# Designing a minibinder for a B box-type domain

The target is a B box-type domain-containing protein from Mesangiospermae.

Target sequence, possibly one domain of the full protein: MGYICDFCGEQRSMVYCRSDAACLCLSCDQIVHSANALSKRHSRTLLCERCNSQPALVRRVEERISLCQNCDWMGYGSSTSASTHKRQTINCYFGCPSVSELSSKWPFILDSPSGVDLLVSRSWV

Starting minibinder, 75 residues: PSPEEMMRQIKEFVRTSSLSPRQQLEYIQKNYGEPLGILERAFEISVRQVDNAESLEEKREAVGAFIKGIEPMNQ

Folding the sequences together gives this model.
């Protein structure tokens, strides 16, 4: 479960924009960040799936969850197994990639179910 | 007035207005915010984009994005 989009108020937030301090659905991310050259330079990333208020920094591959630093430290799953799970860095993106382009980068966003598993794709810069 | 008619009024207002882009956003939120359900956060995001833009053209583009984003999603 995530926050509702700060812009439309109707769709689930999927990304965080640091420059706007905003949690946005993918549709509003495209609308807001295609406006002009300055908006396209805003850095966006996925929202933490645990707290729904901070940018996600890592993907725990075995648990199929994207987490901010604090939530990653809290442990998730069994204590011994969780400490050895693979973590992949979640990188930010810029510009105005389509939903299709974002889905190529992060296949797990297609279905928007919580805990959707994915093999984390290569990041863009 | 219907949401569709309000959106037409907003688009015509922006097309013909001599107000600055920031003043246009303020007018839209004041007169249409409640009946269209425009969130204060959406207005704040758009004002920030206008204020941070470097040129009049970029400010106008930010107003355009605001209008596109508040349009009813039933289409």
């Amino acid at each position: 479960m995530g926050y509702i989009c700060d812009f439309c108020g109707e769709q689930r937030s999927m990304v965080y924009c640091r420059s706007d301090a905003a949690c946005l659905c993918l549709s509003c991310d495209q609308i807001v960040h295609s406006a002009n050259a300055l908006s396209k330079r805003h850095s966006r990333t996925l929202l933490c799936e645990r707290c729904n208020s901070q940018p996600a920094l890592v993907r725990r591959v075995e648990e199929r969850i994207s987490l901010c630093q604090n939530c990653d430290w809290m442990g998730y799953g069994s204590s011994t197994s969780a400490s050895t799970h693979k973590r992949q860095t979640i990188n930010c993106y810029f510009g105005c990639p389509s939903v299709s382009e974002l889905s190529s980068k992060w296949p797990f966003i297609l279905d928007s179910p919580s805990g959707v598993d994915l093999l984390v794709s290569r990041s863009w810069v | 007035p219907s949401p569709e008619e309000m959106m037409r009024q907003i688009k015509e207002f922006v097309r013909t207005s001599s107000l600055s882009p920031r003043q246009q956003l303020e007018y839209i939120q004041k007169n249409y915010g409640e009946p269209l359900g425009i969130l204060e956060r959406a207005f704040e995001i758009s004002v920030r984009q206008v204020d941070n833009a470097e040129s009049l053209e970029e400010k106008r583009e930010a107003v355009g994005a605001f209008i596109k984003g508040i349009e009813p999603m039933n289409q």

All structures and binding effects here are computed predictions that would need confirming by experiment.

## Candidate 1: Gln49 to Glu, Phe66 to His

Taken together, Gln49 to Glu and Phe66 to His appear to strongly disfavor predicted binding. In the starting design, Gln49 on helix 3 hydrogen-bonds to target Ser39 and the backbone of target Val32, while Phe66 on helix 4 grazes target Phe7.

The variant cannot be placed reliably, so its contacts are unknown. Glutamate lacks glutamine's hydrogen-bond donor, and histidine is more polar than phenylalanine, so either could be responsible. The starting sequence remains the working design.

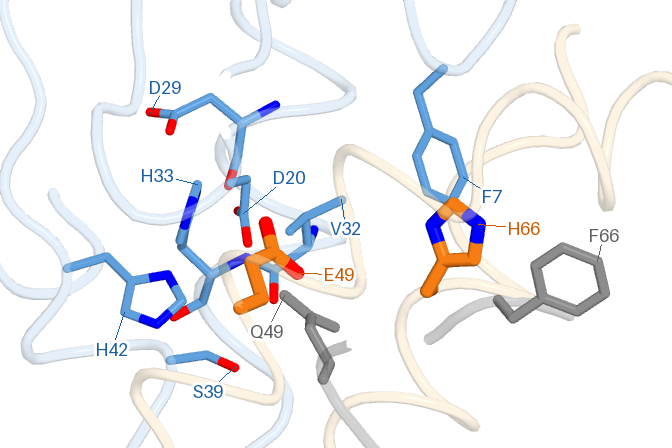
Gln49 to Glu and Phe66 to His, laid onto the earlier pose near target Phe7, Val32 and Ser39, with old side chains gray, new ones orange and target residues blue. Each close-up shows one of several predicted models, with close polar atoms joined by dashes; some don't hold up in repeat predictions, and the text doesn't count them.

## Candidate 2: Leu39 to Ser, Ile45 to Phe

For the variant with Leu39 to Ser and Ile45 to Phe, predicted affinity declines sharply. The binder's loop residue Leu39 rests against target Asp6, and Ile45 on helix 3 nestles among target Phe7, Asp20 and Ala22.

No dependable arrangement emerges after the substitutions. Serine may give up useful surface, or phenylalanine may crowd a space that suits isoleucine. Neither is kept.

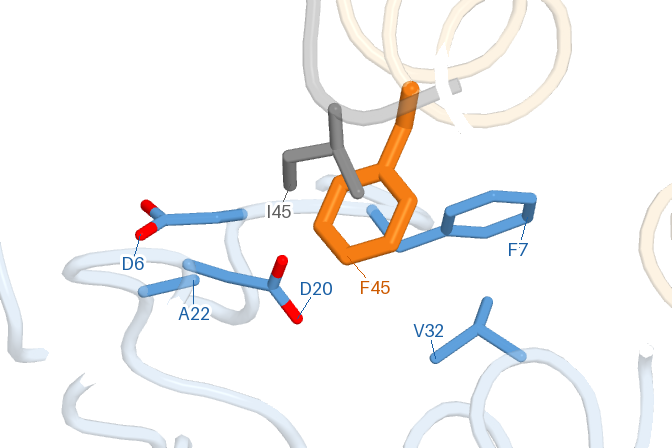
Ile45 to Phe, with target Phe7, Asp20, Ala22 and Val32.

## Candidate 3: Leu39 to Arg, Met73 to Arg

So here's the deal with Leu39 to Arg plus Met73 to Arg: the variant is predicted to bind better. Where leucine only leaned on target Asp6, Arg39 hydrogen-bonds to its backbone and lies along target Cys8 and Gly9. Arginine's long reach and hydrogen-bond donors plausibly suit this target loop.

On helix 4, Arg73 trades methionine's contacts with target Glu10 and Gln11 for a light brush with Cys8 and Cys28. Binder Arg48 also meets target Asp20, while binder Ala65 leaves target Ile31. Both new arginines enter the working design and share the credit.

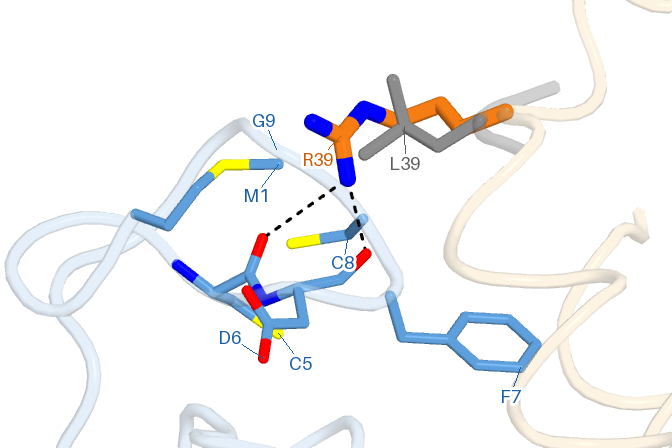
Leu39 to Arg, with target Asp6, Cys8 and Gly9.

## Candidate 4: Arg39 to Asn, Arg73 to Met

As a pair, Arg39 to Asn and Arg73 to Met appear to heavily disfavor modelled binding. Asn39 keeps the hydrogen bond to the backbone of target Asp6 but loses Cys8 and Gly9, and the restored Met73 finds no lasting partner. That hydrogen bond alone seems insufficient to preserve the gain. Both arginines stay.

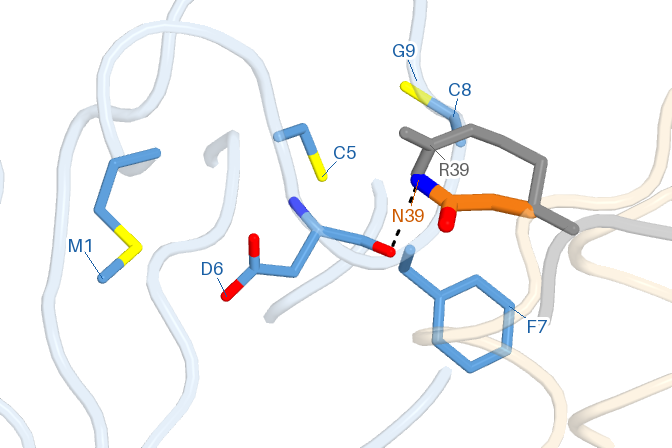
Arg39 to Asn, beside the target stretch from Cys5 to Gly9.

## Candidate 5: Arg39 to Lys, Gln49 to Leu

With Arg39 to Lys and Gln49 to Leu, computed affinity declines. Lys39 retains the positive charge but touches only target Gly9. In the working design, Gln49 hydrogen-bonds to target Asp20 and the Val32 backbone and contacts Leu38; Leu49 simply sits against target Ser39.

Both positions lose hydrogen bonds, so the cost cannot be assigned to one. The working design is unchanged.

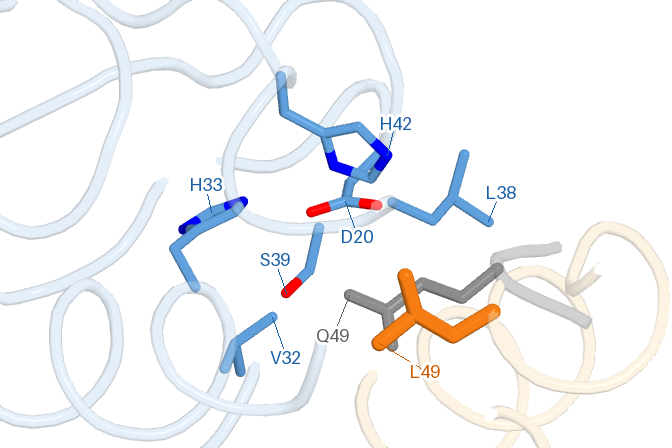
Gln49 to Leu, with target Asp20, Val32, Leu38 and Ser39.

## Candidate 6: Arg39 to Glu, Arg48 to Glu

The variant with Arg39 to Glu and Arg48 to Glu is expected to bind far worse. Glu39 holds on to target Gly9 alone, and Glu48 on helix 3 loses touch with target Asp20. Among other rearrangements, binder Arg41 loses its salt bridge to target Asp6.

A likely explanation is repulsion, since both substitutions put negative charge near the target's aspartates. Both are dropped.

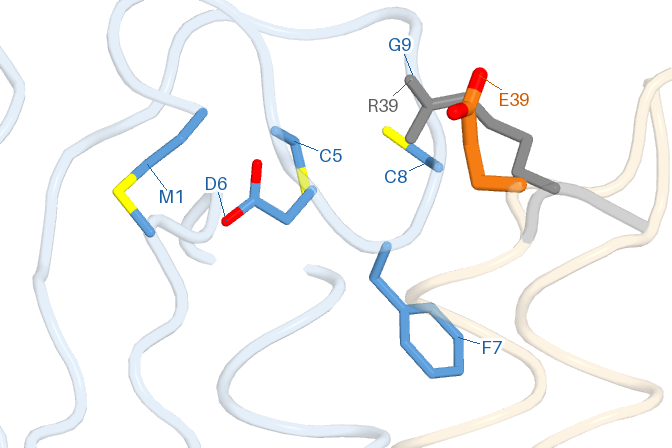
Arg39 to Glu, with target Asp6, Cys8 and Gly9.

## Candidate 7: Glu58 to Pro, Ile70 to Lys

Together, Glu58 to Pro and Ile70 to Lys are predicted to strongly disfavor binding. Both sit on helix 4, where Glu58 contacts target Ala37 and forms a salt bridge with the target's own Arg41, and Ile70 presses against target Phe7.

The variant's placement is too uncertain to read contacts from. Proline removes the charge and may disturb the helix, while lysine brings charge to a hydrophobic contact. Neither is carried forward.

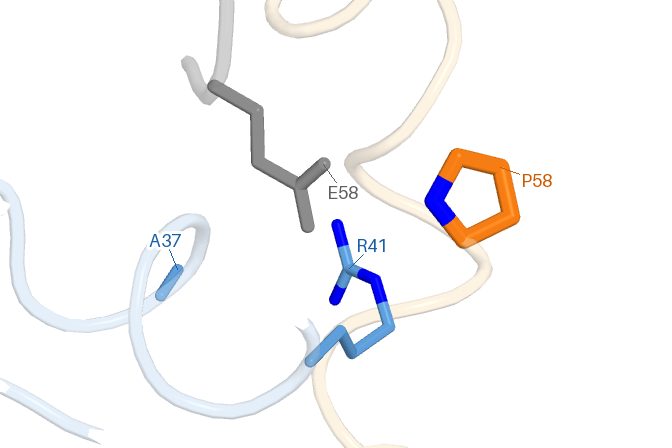
Glu58 to Pro, laid onto the earlier pose beside target Ala37 and Arg41.

## Candidate 8: Glu54 to Met, Arg73 to Lys

For Glu54 to Met with Arg73 to Lys, modelled affinity falls steeply. Glu54, in a binder loop, forms a salt bridge with target Arg41, which neutral methionine cannot replace. Lys73 loses arginine's faint contacts with target Cys8 and Cys28.

Neither new side chain engages the target consistently, and a hydrogen bond gained between binder Gln49 and target Ser39 apparently fails to compensate. The working design stands.

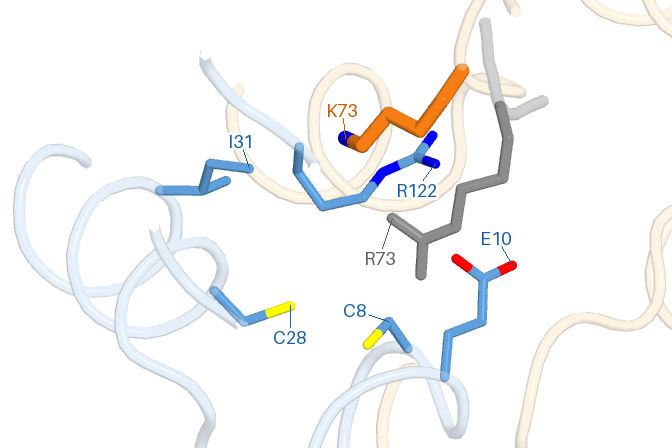
Arg73 to Lys, with target Cys8, Glu10 and Cys28.

## Candidate 9: Ala42 to Ser, Glu58 to Thr

Here's the prediction for Ala42 to Ser plus Glu58 to Thr: the variant binds much worse. Ala42 on helix 3 normally tucks against target Phe7, and Glu58 pairs with target Arg41.

The variant yields no trustworthy complex. Serine's hydroxyl may be unwelcome beside the aromatic ring, and threonine is uncharged and less suited to a helix. Both are set aside.

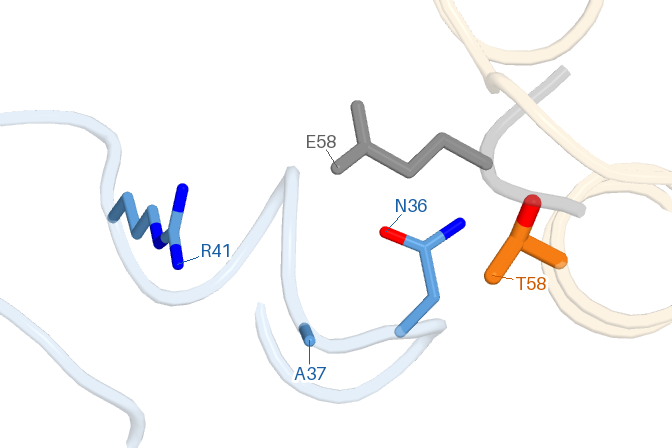
Glu58 to Thr, with target Asn36, Ala37 and Arg41.

## Candidate 10: Gln49 to Leu, Pro72 to Ile

Taken together, Gln49 to Leu and Pro72 to Ile appear to favor predicted binding. Pro72 on helix 4 has no stable partner, whereas Ile72 fits against target Cys8, Gln11 and Trp124. Leu49 exchanges glutamine's side-chain hydrogen bonds for hydrophobic contact with target Val32 and Ala35, and its backbone hydrogen-bonds to target Asn36.

The binder also shifts: its Arg48 gains a salt bridge to target Asp20, while its Arg39 lets go of target Asp6 and Cys8. Leu49 also appeared in the unsuccessful candidate 5, so its value may depend on context, or Ile72 may supply the gain. Both join the working design.

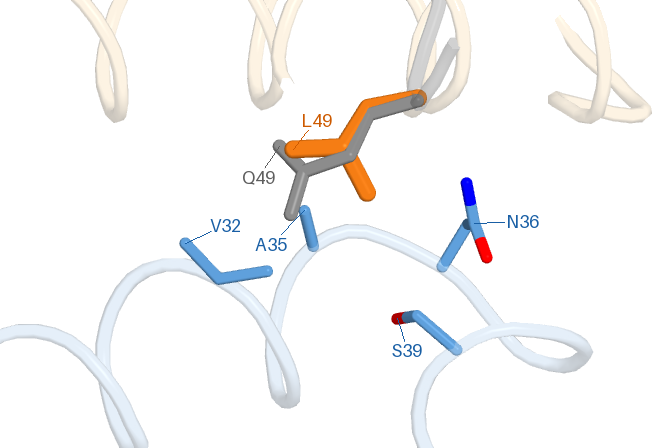
Gln49 to Leu, with the old binder laid onto the new pose near target Val32, Ala35 and Asn36.

## Candidate 11: Arg41 to Lys, Phe66 to Tyr

For the binder with Arg41 to Lys and Phe66 to Tyr, predicted affinity holds about steady. Like arginine, Lys41 on helix 3 lies against target Asp6 and hydrogen-bonds to the backbones of Asp20 and Ala21; it also reaches target Ala22. Tyr66 skims target Phe7, as phenylalanine does.

These conservative substitutions seem to preserve the chemistry that matters, but they offer no clear gain and are not adopted.

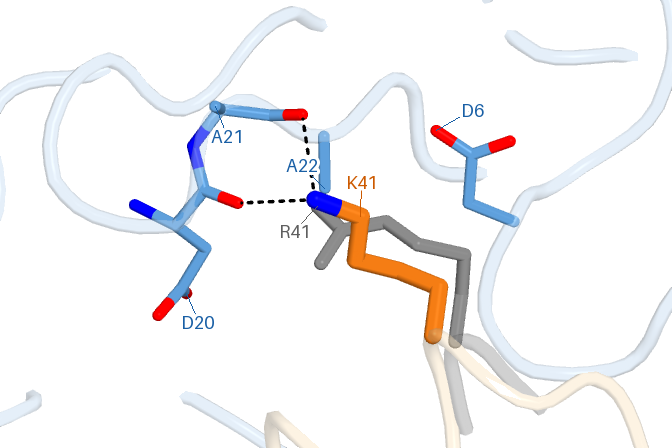
Binder Arg41 to Lys, with target Asp6, Asp20, Ala21 and Ala22.

## Candidate 12: Ile72 to Ser, Arg73 to Gln

With Ile72 to Ser and Arg73 to Gln, the design is expected to bind far worse. Ser72 abandons target Cys8, Gln11 and Trp124 and only grazes Ile31. Arg73 now hydrogen-bonds to the backbone of target Gly9; Gln73 instead bonds to that of target Phe7 and touches Cys8.

Losing isoleucine's hydrophobic bulk is a plausible cause, though the salt bridge from binder Arg48 to target Asp20 disappears too. Ile72 and Arg73 remain.

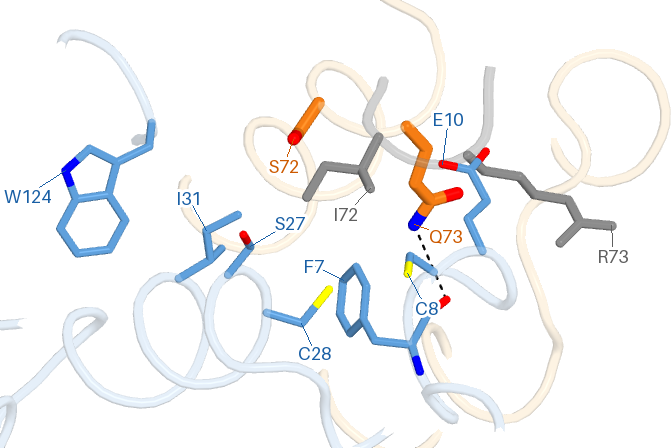
Ile72 to Ser and Arg73 to Gln, with target Phe7, Cys8, Ile31 and Trp124.

## Candidate 13: Arg39 to Ile, Arg73 to Met

In combination, Arg39 to Ile and Arg73 to Met appear to greatly disfavor computed binding. In the working design, these arginines hydrogen-bond to the target backbone at Cys5 and Gly9, respectively. Ile39 touches target Cys8 and Gly9, and Met73 touches Cys8, but neither side chain can donate a hydrogen bond.

Binder Arg48 again loses its salt bridge. Nonpolar contact alone seems a poor replacement along this target loop, and the arginines are retained.

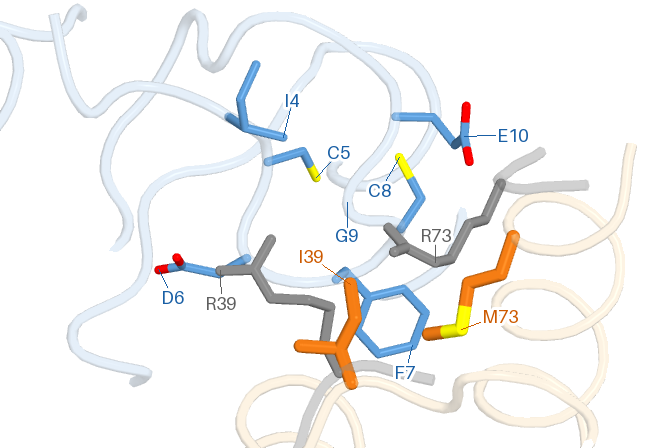
Arg39 to Ile and Arg73 to Met, along the target loop from Ile4 to Glu10.

## Candidate 14: Ile45 to Tyr, Ala65 to Gly

For Ile45 to Tyr with Ala65 to Gly, predicted affinity drops sharply. The working design sets Ile45 against target Phe7 and Val32, and Ala65 against target Ile31.

No convincing binding geometry is found for the variant. Tyrosine may be too bulky, echoing phenylalanine in candidate 2, while glycine removes a contacting methyl group and may loosen helix 4. Neither is kept.

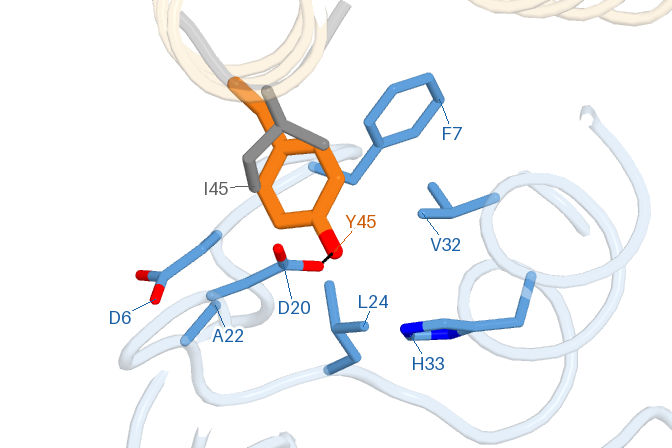
Ile45 to Tyr, with target Phe7, Asp20, Ala22 and Val32.

## Candidate 15: Glu61 to Met, Ala65 to Met

Here's the deal with Glu61 to Met plus Ala65 to Met: modelled binding is far weaker. On helix 4, Glu61 rests on target Ala35 and Ala65 on target Ile31.

Where the methionines would sit is unresolved, so no new contacts explain the result. One possibility is that position 65 lies too close to the target for a long side chain. The working design stays as it is.

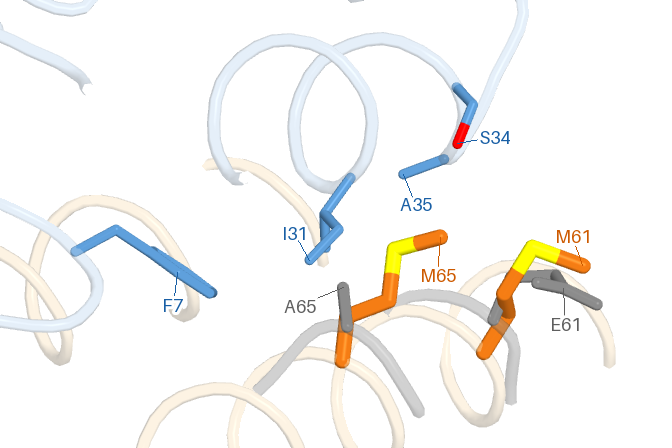
Glu61 to Met and Ala65 to Met, with target Ile31, Ser34 and Ala35.

## Candidate 16: Arg39 to Met, Glu58 to Gln

Taken as a pair, Arg39 to Met and Glu58 to Gln appear to disfavor predicted binding. Met39 spreads along the target from Asp6 to Gly9 but lacks arginine's bond to the Cys5 backbone. Gln58 still touches target Asn36 but loses the bond to the Ala37 backbone.

Binder Leu49 also disengages from target Val32, Ala35 and Asn36. Broader contact at position 39 apparently does not offset these losses, and neither substitution is adopted.

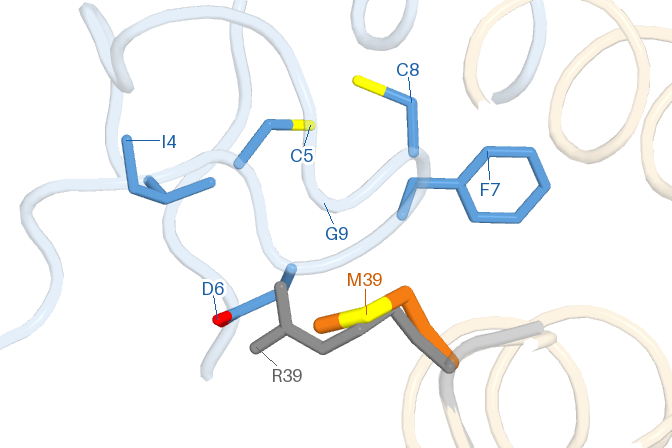
Arg39 to Met, with the target loop from Ile4 to Gly9.

## The final design

The best design is candidate 10, which is predicted to bind far better than the start. It carries Leu39 to Arg, Gln49 to Leu, Pro72 to Ile and Met73 to Arg, and its interface is modelled with confidence.

Final sequence: PSPEEMMRQIKEFVRTSSLSPRQQLEYIQKNYGEPLGIRERAFEISVRLVDNAESLEEKREAVGAFIKGIEIRNQ

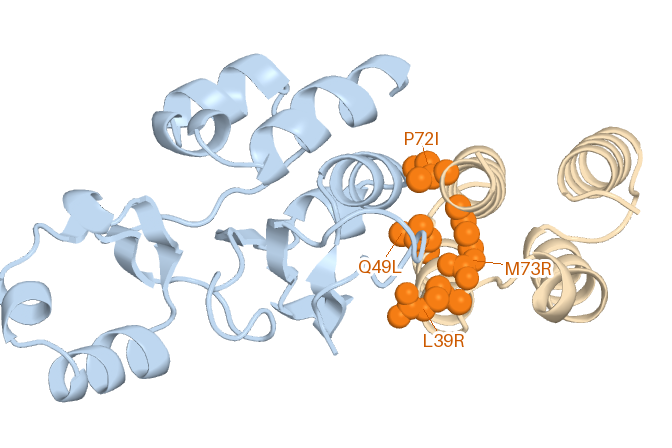
The final complex, with the target pale blue, the binder pale orange and side chains that differ from the start as orange spheres.

## What this target wants from a binder

The predictions favor a closely fitted hydrophobic center. Binder Ala42, Ile45 and Leu49 cover target Phe7, Val32 and Ala35, while binder Ala65 meets target Ile31 and binder Ile72 reaches target Cys8 and Trp124. Small side chains seem to suit positions 42 and 65, and branched aliphatic ones suit 45 and the pairing of 49 with 72.

Around that center, they favor charged side chains that form hydrogen bonds. Arginines at binder positions 39 and 73 engage the backbone of the target's Cys5 to Gly9 loop. Arginine or lysine at 41 and arginine at 48 complement the region around target Asp6 and Asp20, and glutamate at 58 bonds to the backbone of target Ala37.

Every candidate changes two residues, so lessons about single positions are inferences. With that caveat, the predictions argue against acids at 39 and 48, aromatic rings at 45, polar replacements at 42, 70 and 72, and glycine or a long side chain at 65. They also discourage giving up the glutamates at 54 and 58 or the arginines at 39 and 73, even where a replacement touches more of the target.